The target is a PadR family transcriptional regulator from an uncultured Clostridium species.

Target sequence: MKYDDFLKESIKTNMFNKDTIFNNILDKIEEEKLNEQLSILILLLVSRKDTYGFSIINELDLLIKKKLKNKEGTIYPILHTLEDKKLITSYWVDDEIRKKYYRISKLGKSHLKDKKSIVDYLKKPNPLIYTEEFSWI

Starting nanobody, numbered sequentially along the chain: EVQLVESGGGLVQAGESLRLSCAASGSIDSFSVMGWYRQPPGKQREGVAAILDSGQRFYAESVKGRFAISKANAKNTVYLQMNSLRPEDTAVYYCKVVQLFEEYWGQGTQVTVSS

This is the structural model for those sequences.
Amino acid sequence: MKYDDFLKESIKTNMFNKDTIFNNILDKIEEEKLNEQLSILILLLVSRKDTYGFSIINELDLLIKKKLKNKEGTIYPILHTLEDKKLITSYWVDDEIRKKYYRISKLGKSHLKDKKSIVDYLKKPNPLIYTEEFSWI
Amino acid sequence: EVQLVESGGGLVQAGESLRLSCAASGSIDSFSVMGWYRQPPGKQREGVAAILDSGQRFYAESVKGRFAISKANAKNTVYLQMNSLRPEDTAVYYCKVVQLFEEYWGQGTQVTVSS
């Protein structure tokens, strides 16, 4: 949803006063920026090896100083979006417990090349990921 | 840890201008969203303006045409130019910067607009 469309809809429904409308817009902007950067980071993690959601959450928790209280509510929607866009695929592995694994697709690898500027930005002076995970890119 | 220091607040008469500055201890190139919030007396804190790493700018309706947000990466500083100030602009103004999961706030600078 474009920001202008969100603003028009909020005014049309009369659901918000002026003081809260812009706060909601700012919250959405921040969420979209976070999701964009996280989606590239998650795609990089999956490109290294097939992995499952809890493993992704644990790796991100080790890499990011600030703790998120709702990591599952943040990460799993991104995984669903990446799969809907066919940038990753999933399959089930039935070991001691059943796990849903994610694999990067050819389209996902191409997307990482297209988003090299974001990848390079994420590698700047305080890298969030170990450098060997990025060496294949 | 990023530290933010706001400056430029003060007491002015209605119709006058002020320029707020937010100096960051680190490079502002690393922040995806930078913005200004204000807390009027007896009210909740509200967003005023934001600038993205792309340069795209956003403003609250109450300040459009009067306020302008900008940044100077070489100085690690975000600015808020406030023109045609009104008594209802009276508030403590806070700088906020966001990167990934991290957000940082300044301690605030008081702006008081007398009629």
């Amino acid at each position: 949803m474009k920001y202008d469309d969100f603003l028009k809809e909020s005014i049309k429904t009369n659901m918000f006063n002026k003081d809260t409308i812009f706060n909601n817009i700012l919250d959405k902007i921040e969420e979209e920026k976070l999701n964009e950067q996280l989606s590239i980071l998650i795609l990089l993690l999956v490109s290294r090896k097939d992995t499952y959601g809890f493993s992704i959450i644990n790796e991100l928790d080790l890499l990011i100083k600030k703790k998120l209280k709702n990591k599952e509510g943040t990460i799993y929607p991104i995984l669903h979006t990446l799969e809907d866009k066919k940038l990753i695929t999933s399959y089930w592995v039935d070991d001691e417990i059943r796990k849903k694994y994610y694999r990067i697709s050819k389209l996902g690898k191409s997307h990482l090349k297209d988003k090299k500027s974001i990848v390079d930005y994420l590698k700047k002076p305080n890298p969030l990921i170990y450098t060997e995970e990025f060496s294949w890119i | 840890e990023v530290q933010l220091v706001e400056s430029g607040g003060g007491l002015v008469q209605a119709g006058e201008s002020l320029r707020l500055s937010c100096a960051a201890s680190g490079s502002i190139d690393s922040f995806s969203v930078m913005g200004w919030y204000r807390q009027p007396p007896g009210k909740q804190r509200e967003g005023v303006a934001a600038i993205l790493d792309s340069g795209q700018r956003f403003y609250a309706e109450s300040v459009k045409g009067r306020f302008a947000i900008s940044k100077a990466n070489a100085k690690n500083t975000v600015y808020l130019q406030m023109n045609s100030l009104r008594p209802e602009d009276t508030a403590v103004y806070y700088c906020k910067v966001v990167q990934l999961f991290e957000e940082y706030w300044g301690q605030g600078t008081q702006v008081t607009v007398s009629s």

Every structure and binding effect here is a computer prediction, not a measurement.

## Variant 1

We begin in the binder's CDR3 with L100E and F101I. Leu100 rests on the target's Gln37, and Phe101 on its Leu34, Leu38, Ile64 and Leu68. The variant scores far below the parent, with no reliable pose. A charge beside this greasy patch may be costly, though the lost ring could also matter.

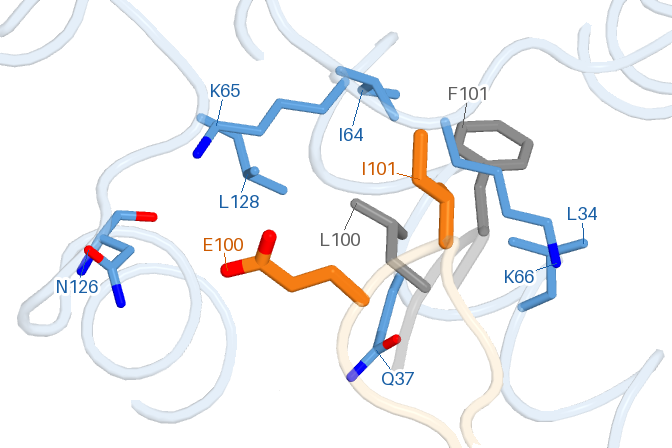
F101I and L100E overlaid on the parent's pose near target Leu34, Gln37 and Ile64, with old side chains gray, new ones orange and target residues blue. Dashes in these pictures mark polar contacts in a single prediction; a bond that most other predictions lack is treated as absent in the text.

## Variant 2

Staying in CDR3, V98N replaces a valine lying against target Glu30, and F101V shrinks that same phenylalanine. The pair is predicted to be beneficial and becomes the parent.

Asn98 still meets Glu30, perhaps a better neighbor for a polar amide. Val101 keeps target Leu34, Ile64 and Leu68, trading Leu38 for Lys66. The binder's Tyr37 gains a hydrogen bond to Glu30, while CDR1 gives up its backbone bonds to target Tyr121 and forms one to Gln37. Neither swap can claim the gain alone.

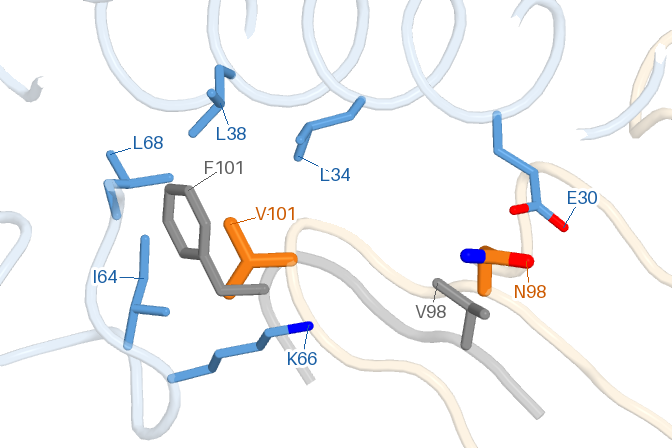
F101V and V98N with target Glu30, Leu34, Ile64 and Leu68.

## Variant 3

Next come S30A and L100N. Ser30, in CDR1, touches target Tyr121; Leu100 now contacts target Gln37, Leu38 and Ile64. Both make backbone hydrogen bonds to Gln37. These swaps are expected to hurt, so the parent stays.

Ala30 finds no lasting partner, and Asn100 shifts to Tyr121. Plausibly, an amide is a poor substitute for leucine against nonpolar side chains.

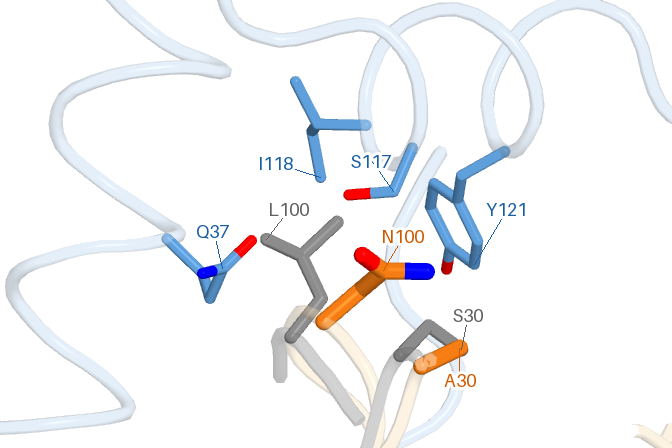
L100N and S30A near target Gln37 and Tyr121, with the parent overlaid on the new pose.

## Variant 4

A50R enlarges a CDR2 alanine that just grazes target Leu26, and N98L changes the residue against target Glu30. By the model, this variant is much less likely to bind, and its placement is uncertain. Arginine may crowd the site, or leucine may suit the acid poorly. We keep the parent.

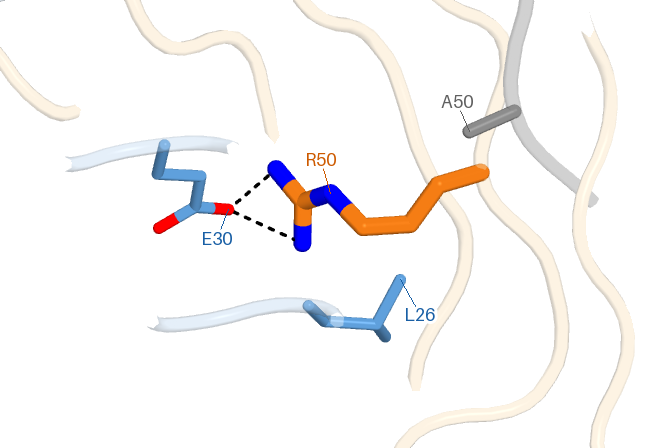
A50R beside target Leu26 and Glu30.

## Variant 5

Now take S32N, in CDR1, where serine leans on target Lys33, and Y59A, in CDR2, where tyrosine brushes target Phe22. The result scores below the parent.

Yet Asn32 adds hydrogen bonds to target Gln37 and the Lys33 backbone, and Ala59 still brushes Phe22. The contacts don't explain the drop.

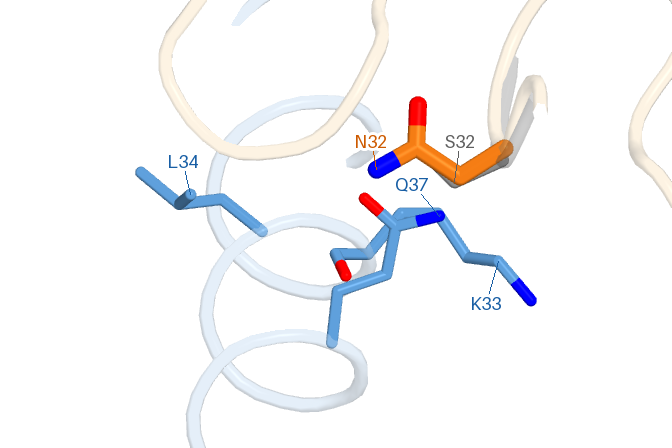
S32N with target Lys33, Leu34 and Gln37.

## Variant 6

S30Y and A50K enlarge the serine by target Gln37 and Tyr121 and the alanine by target Leu26. The prediction is strongly deleterious, and no convincing complex emerges. Either site may be short of room.

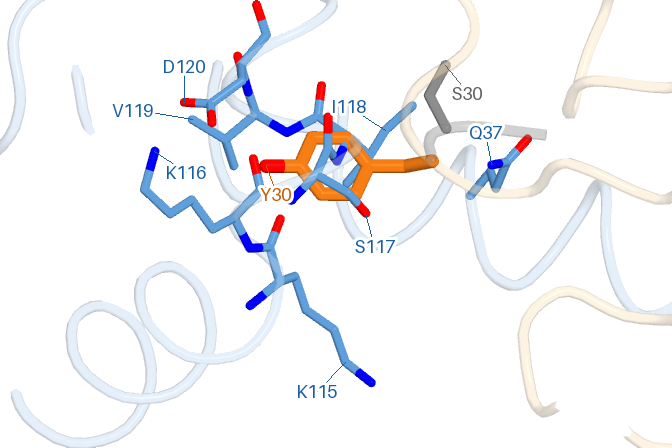
S30Y overlaid on the parent's pose near target Gln37, Ser117 and Ile118.

## Variant 7

L52F puts a ring where CDR2 meets target Ile29, while V101A trims the contact with target Leu34, Ile64, Lys66 and Leu68. Predicted binding falls sharply, leaving no dependable pose. Alanine may be too small to cover that patch, or phenylalanine too bulky beside Ile29.

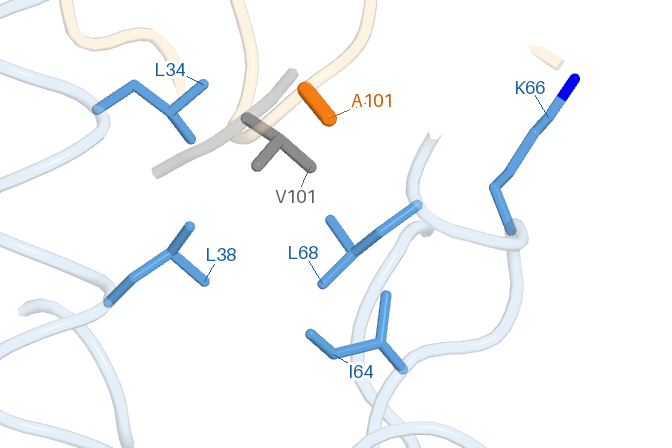
V101A with target Leu34, Ile64, Lys66 and Leu68.

## Variant 8

Here S30L alters the serine at target Gln37 and Tyr121, and K96Y replaces the CDR3 lysine that forms a salt bridge with target Glu30. This scores far below the parent, without a settled pose. Tyrosine cannot supply the positive charge, which is one likely cost.

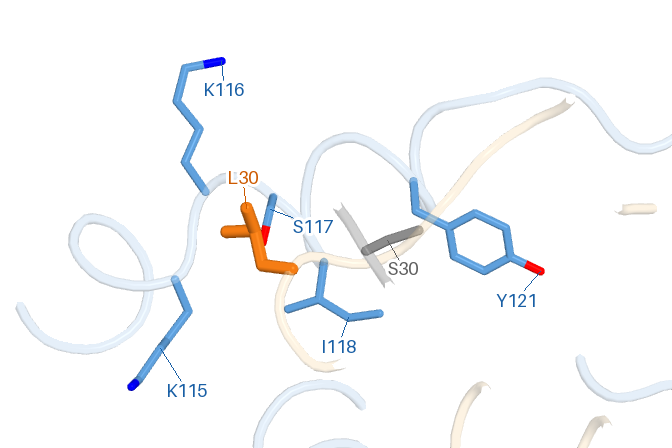
S30L overlaid on the parent's pose near target Ile118 and Tyr121.

## Variant 9

With S30W and A50G, the serine against target Tyr121 grows and the alanine near target Leu26 loses its side chain. The swaps are expected to hurt badly, and the model cannot place the binder reliably. Tryptophan may not fit, and glycine may loosen the binder's strand.

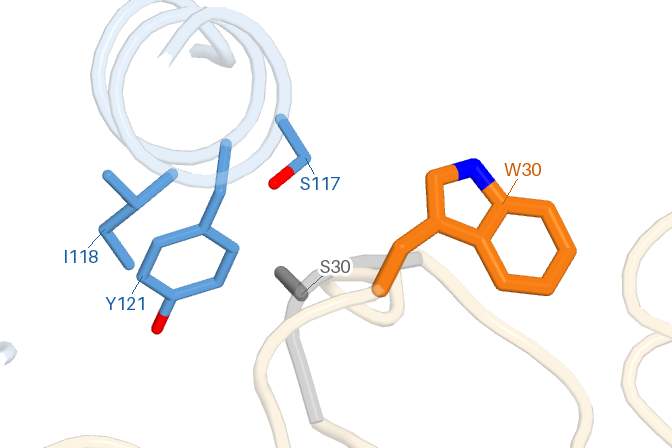
S30W overlaid on the parent's pose near target Ser117, Ile118 and Tyr121.

## Variant 10

S30E and S32Y change the CDR1 serines that touch target Tyr121 and Lys33, respectively. Together they are predicted to be deleterious.

The binder's Glu30 keeps Tyr121 but loses the backbone bond to target Gln37, and Tyr32 spreads across Lys33, Gln37 and Tyr121. In CDR3, Glu102 gains a salt bridge to target Lys66, while Leu100 trades target Leu38 for Ile129. Those losses may outweigh the gains, but the contacts give no clear answer.

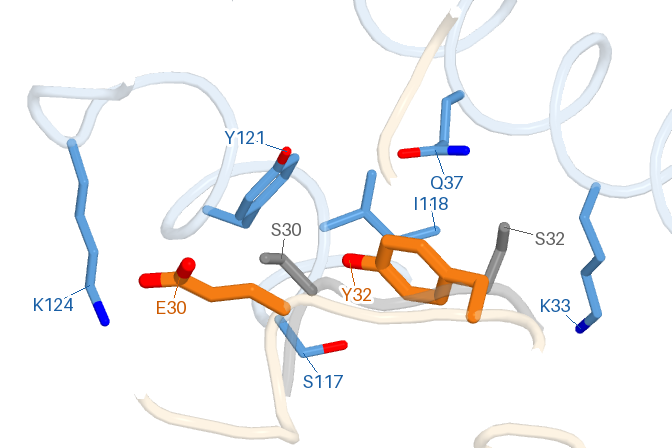
S32Y and S30E with target Lys33, Gln37 and Tyr121.

## Variant 11

K96Y returns, now with Q99L in CDR3. Lys96 pairs with target Glu30, and Gln99 hydrogen-bonds to target Tyr121. Binding becomes much less likely by the model, with no trustworthy pose. Neither new side chain can reproduce the old polar interaction, a plausible cause.

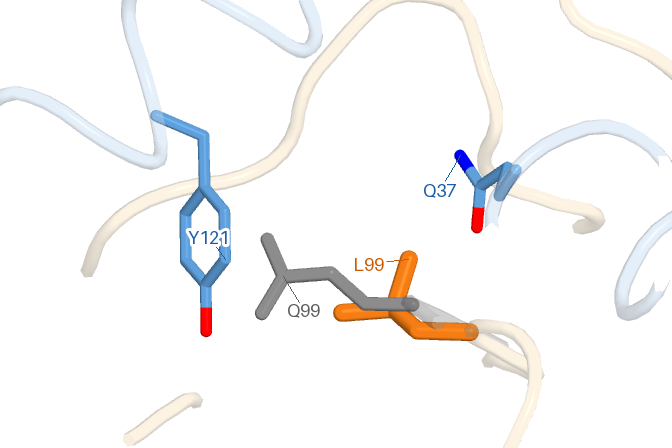
Q99L overlaid on the parent's pose near target Gln37 and Tyr121.

## Variant 12

S30T adds a methyl group near target Tyr121, and L52H replaces the leucine on target Ile29. The variant lands far below the parent, its pose unresolved. Polar histidine may be a poor partner for isoleucine, though we cannot clear the threonine.

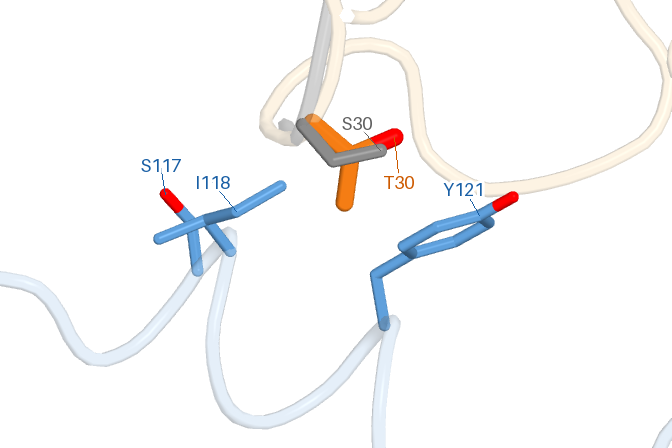
S30T overlaid on the parent's pose near target Ser117, Ile118 and Tyr121.

## Variant 13

A50R, beside target Leu26, is now combined with L100Y, at the contact with target Gln37, Leu38 and Ile64. A large loss is predicted, and no pose is credible. Since A50R also appears in variant 4, we cannot conclude that position 100 rejects a ring.

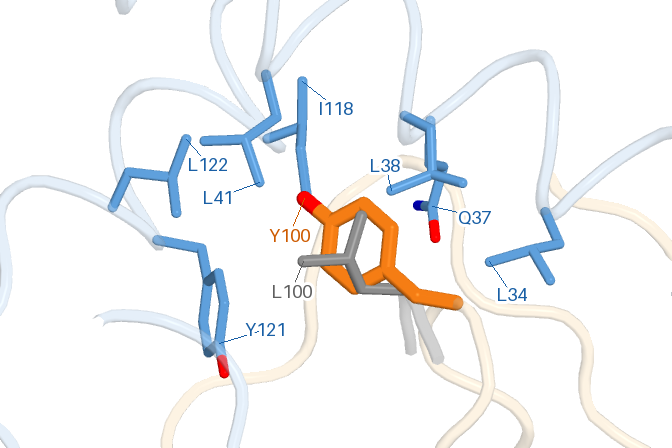
L100Y overlaid on the parent's pose near target Leu34, Gln37, Leu38 and Tyr121.

## Variant 14

S32Q lengthens the residue on target Lys33, and K96A removes the charge facing target Glu30. The pair is expected to hurt greatly and yields no reliable complex. Different replacements for Lys96 have now accompanied steep drops, suggesting that its salt bridge matters.

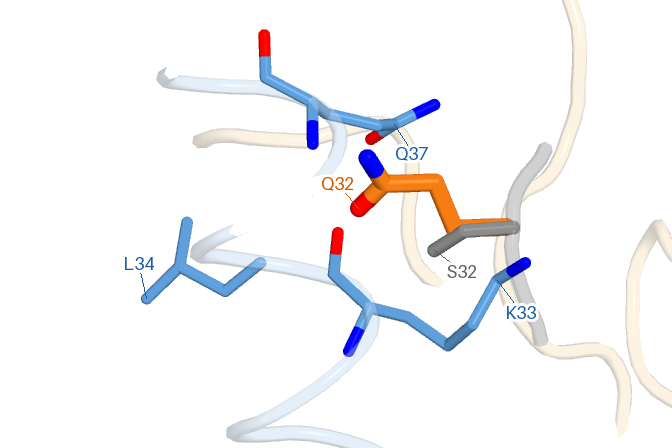
S32Q overlaid on the parent's pose near target Lys33, Leu34 and Gln37.

## Variant 15

F58L shrinks a CDR2 residue touching target Tyr3, Phe22 and Ile29. L100F enlarges the leucine on target Gln37, Leu38 and Ile64. This variant scores above the parent and takes its place.

Leu58 retains only Phe22, but Phe100 keeps the leucine's packing partners and adds target Leu34, Leu128 and Ile129. The binder's Glu102 forms a salt bridge with target Lys66, although hydrogen bonds to Gln37 and Tyr121 disappear. Broader hydrophobic burial probably helps, but the swaps are not tested separately.

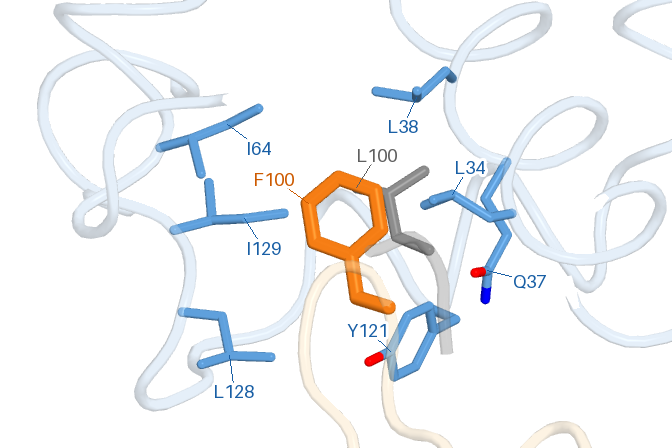
L100F among target Leu34, Gln37, Leu38, Ile64, Leu128 and Ile129.

## Variant 16

S32D puts an acid where serine touches target Lys33. E102H replaces the glutamate that pairs with target Lys66 and lies against Leu128. The model rates this as much less likely to bind, and the parent stays.

Asp32 hydrogen-bonds to target Gln37 instead of pairing with Lys33. His102 moves to target Lys65, and Phe100 loses target Leu34 and Leu38. The missing salt bridge and reduced packing plausibly account for the fall.

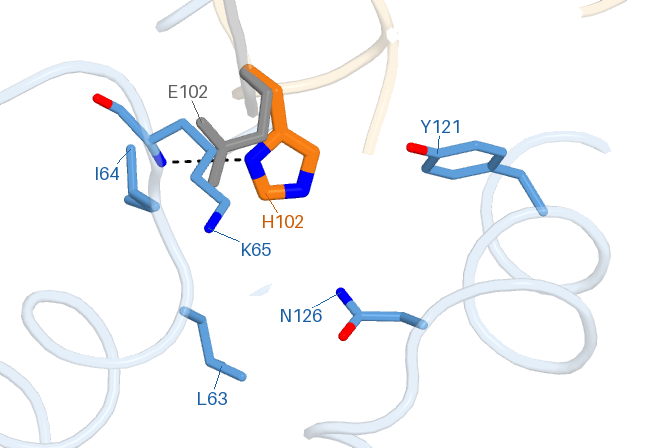
E102H near target Ile64 and Lys65, with the parent overlaid on the new pose.

## What this target wants

The best design is variant 15, carrying F58L, V98N, L100F and F101V. It scores above the start, with moderate confidence in its predicted interface.

Final sequence: EVQLVESGGGLVQAGESLRLSCAASGSIDSFSVMGWYRQPPGKQREGVAAILDSGQRLYAESVKGRFAISKANAKNTVYLQMNSLRPEDTAVYYCKVNQFVEEYWGQGTQVTVSS

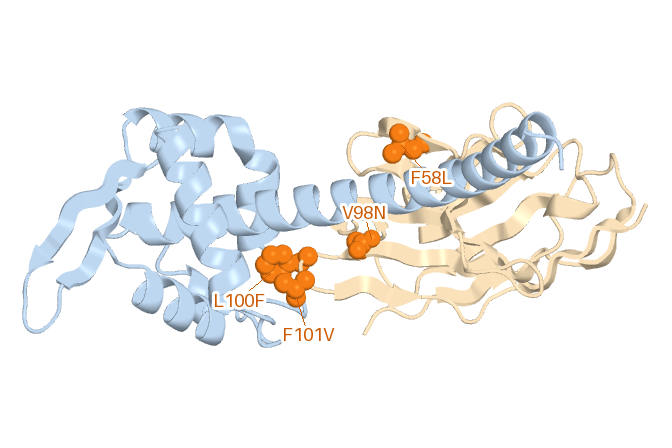
The final complex, with the target pale blue, the binder pale orange and changed side chains as orange spheres.

The predictions favor a hydrophobic CDR3 tip: Phe100 across the target patch around Leu34, Leu38, Ile64 and Ile129, and a compact Val101 on target Ile64 and Leu68. Around it they favor complementary charges, with binder Lys96 facing target Glu30, Glu102 facing Lys66, and the untested Asp53 facing Lys33. The binder's polar Tyr37 and Asn98 also meet Glu30, while its Leu52 and Leu58 cover target Ile29 and Phe22.

They also favor leaving the binder's Ser30, Ser32 and Ala50 alone, and avoiding a polar or charged residue at 100, alanine at 101, rings at 52, or loss of the charges at 96 and 102. Because every swap comes paired with another, these preferences remain inferences.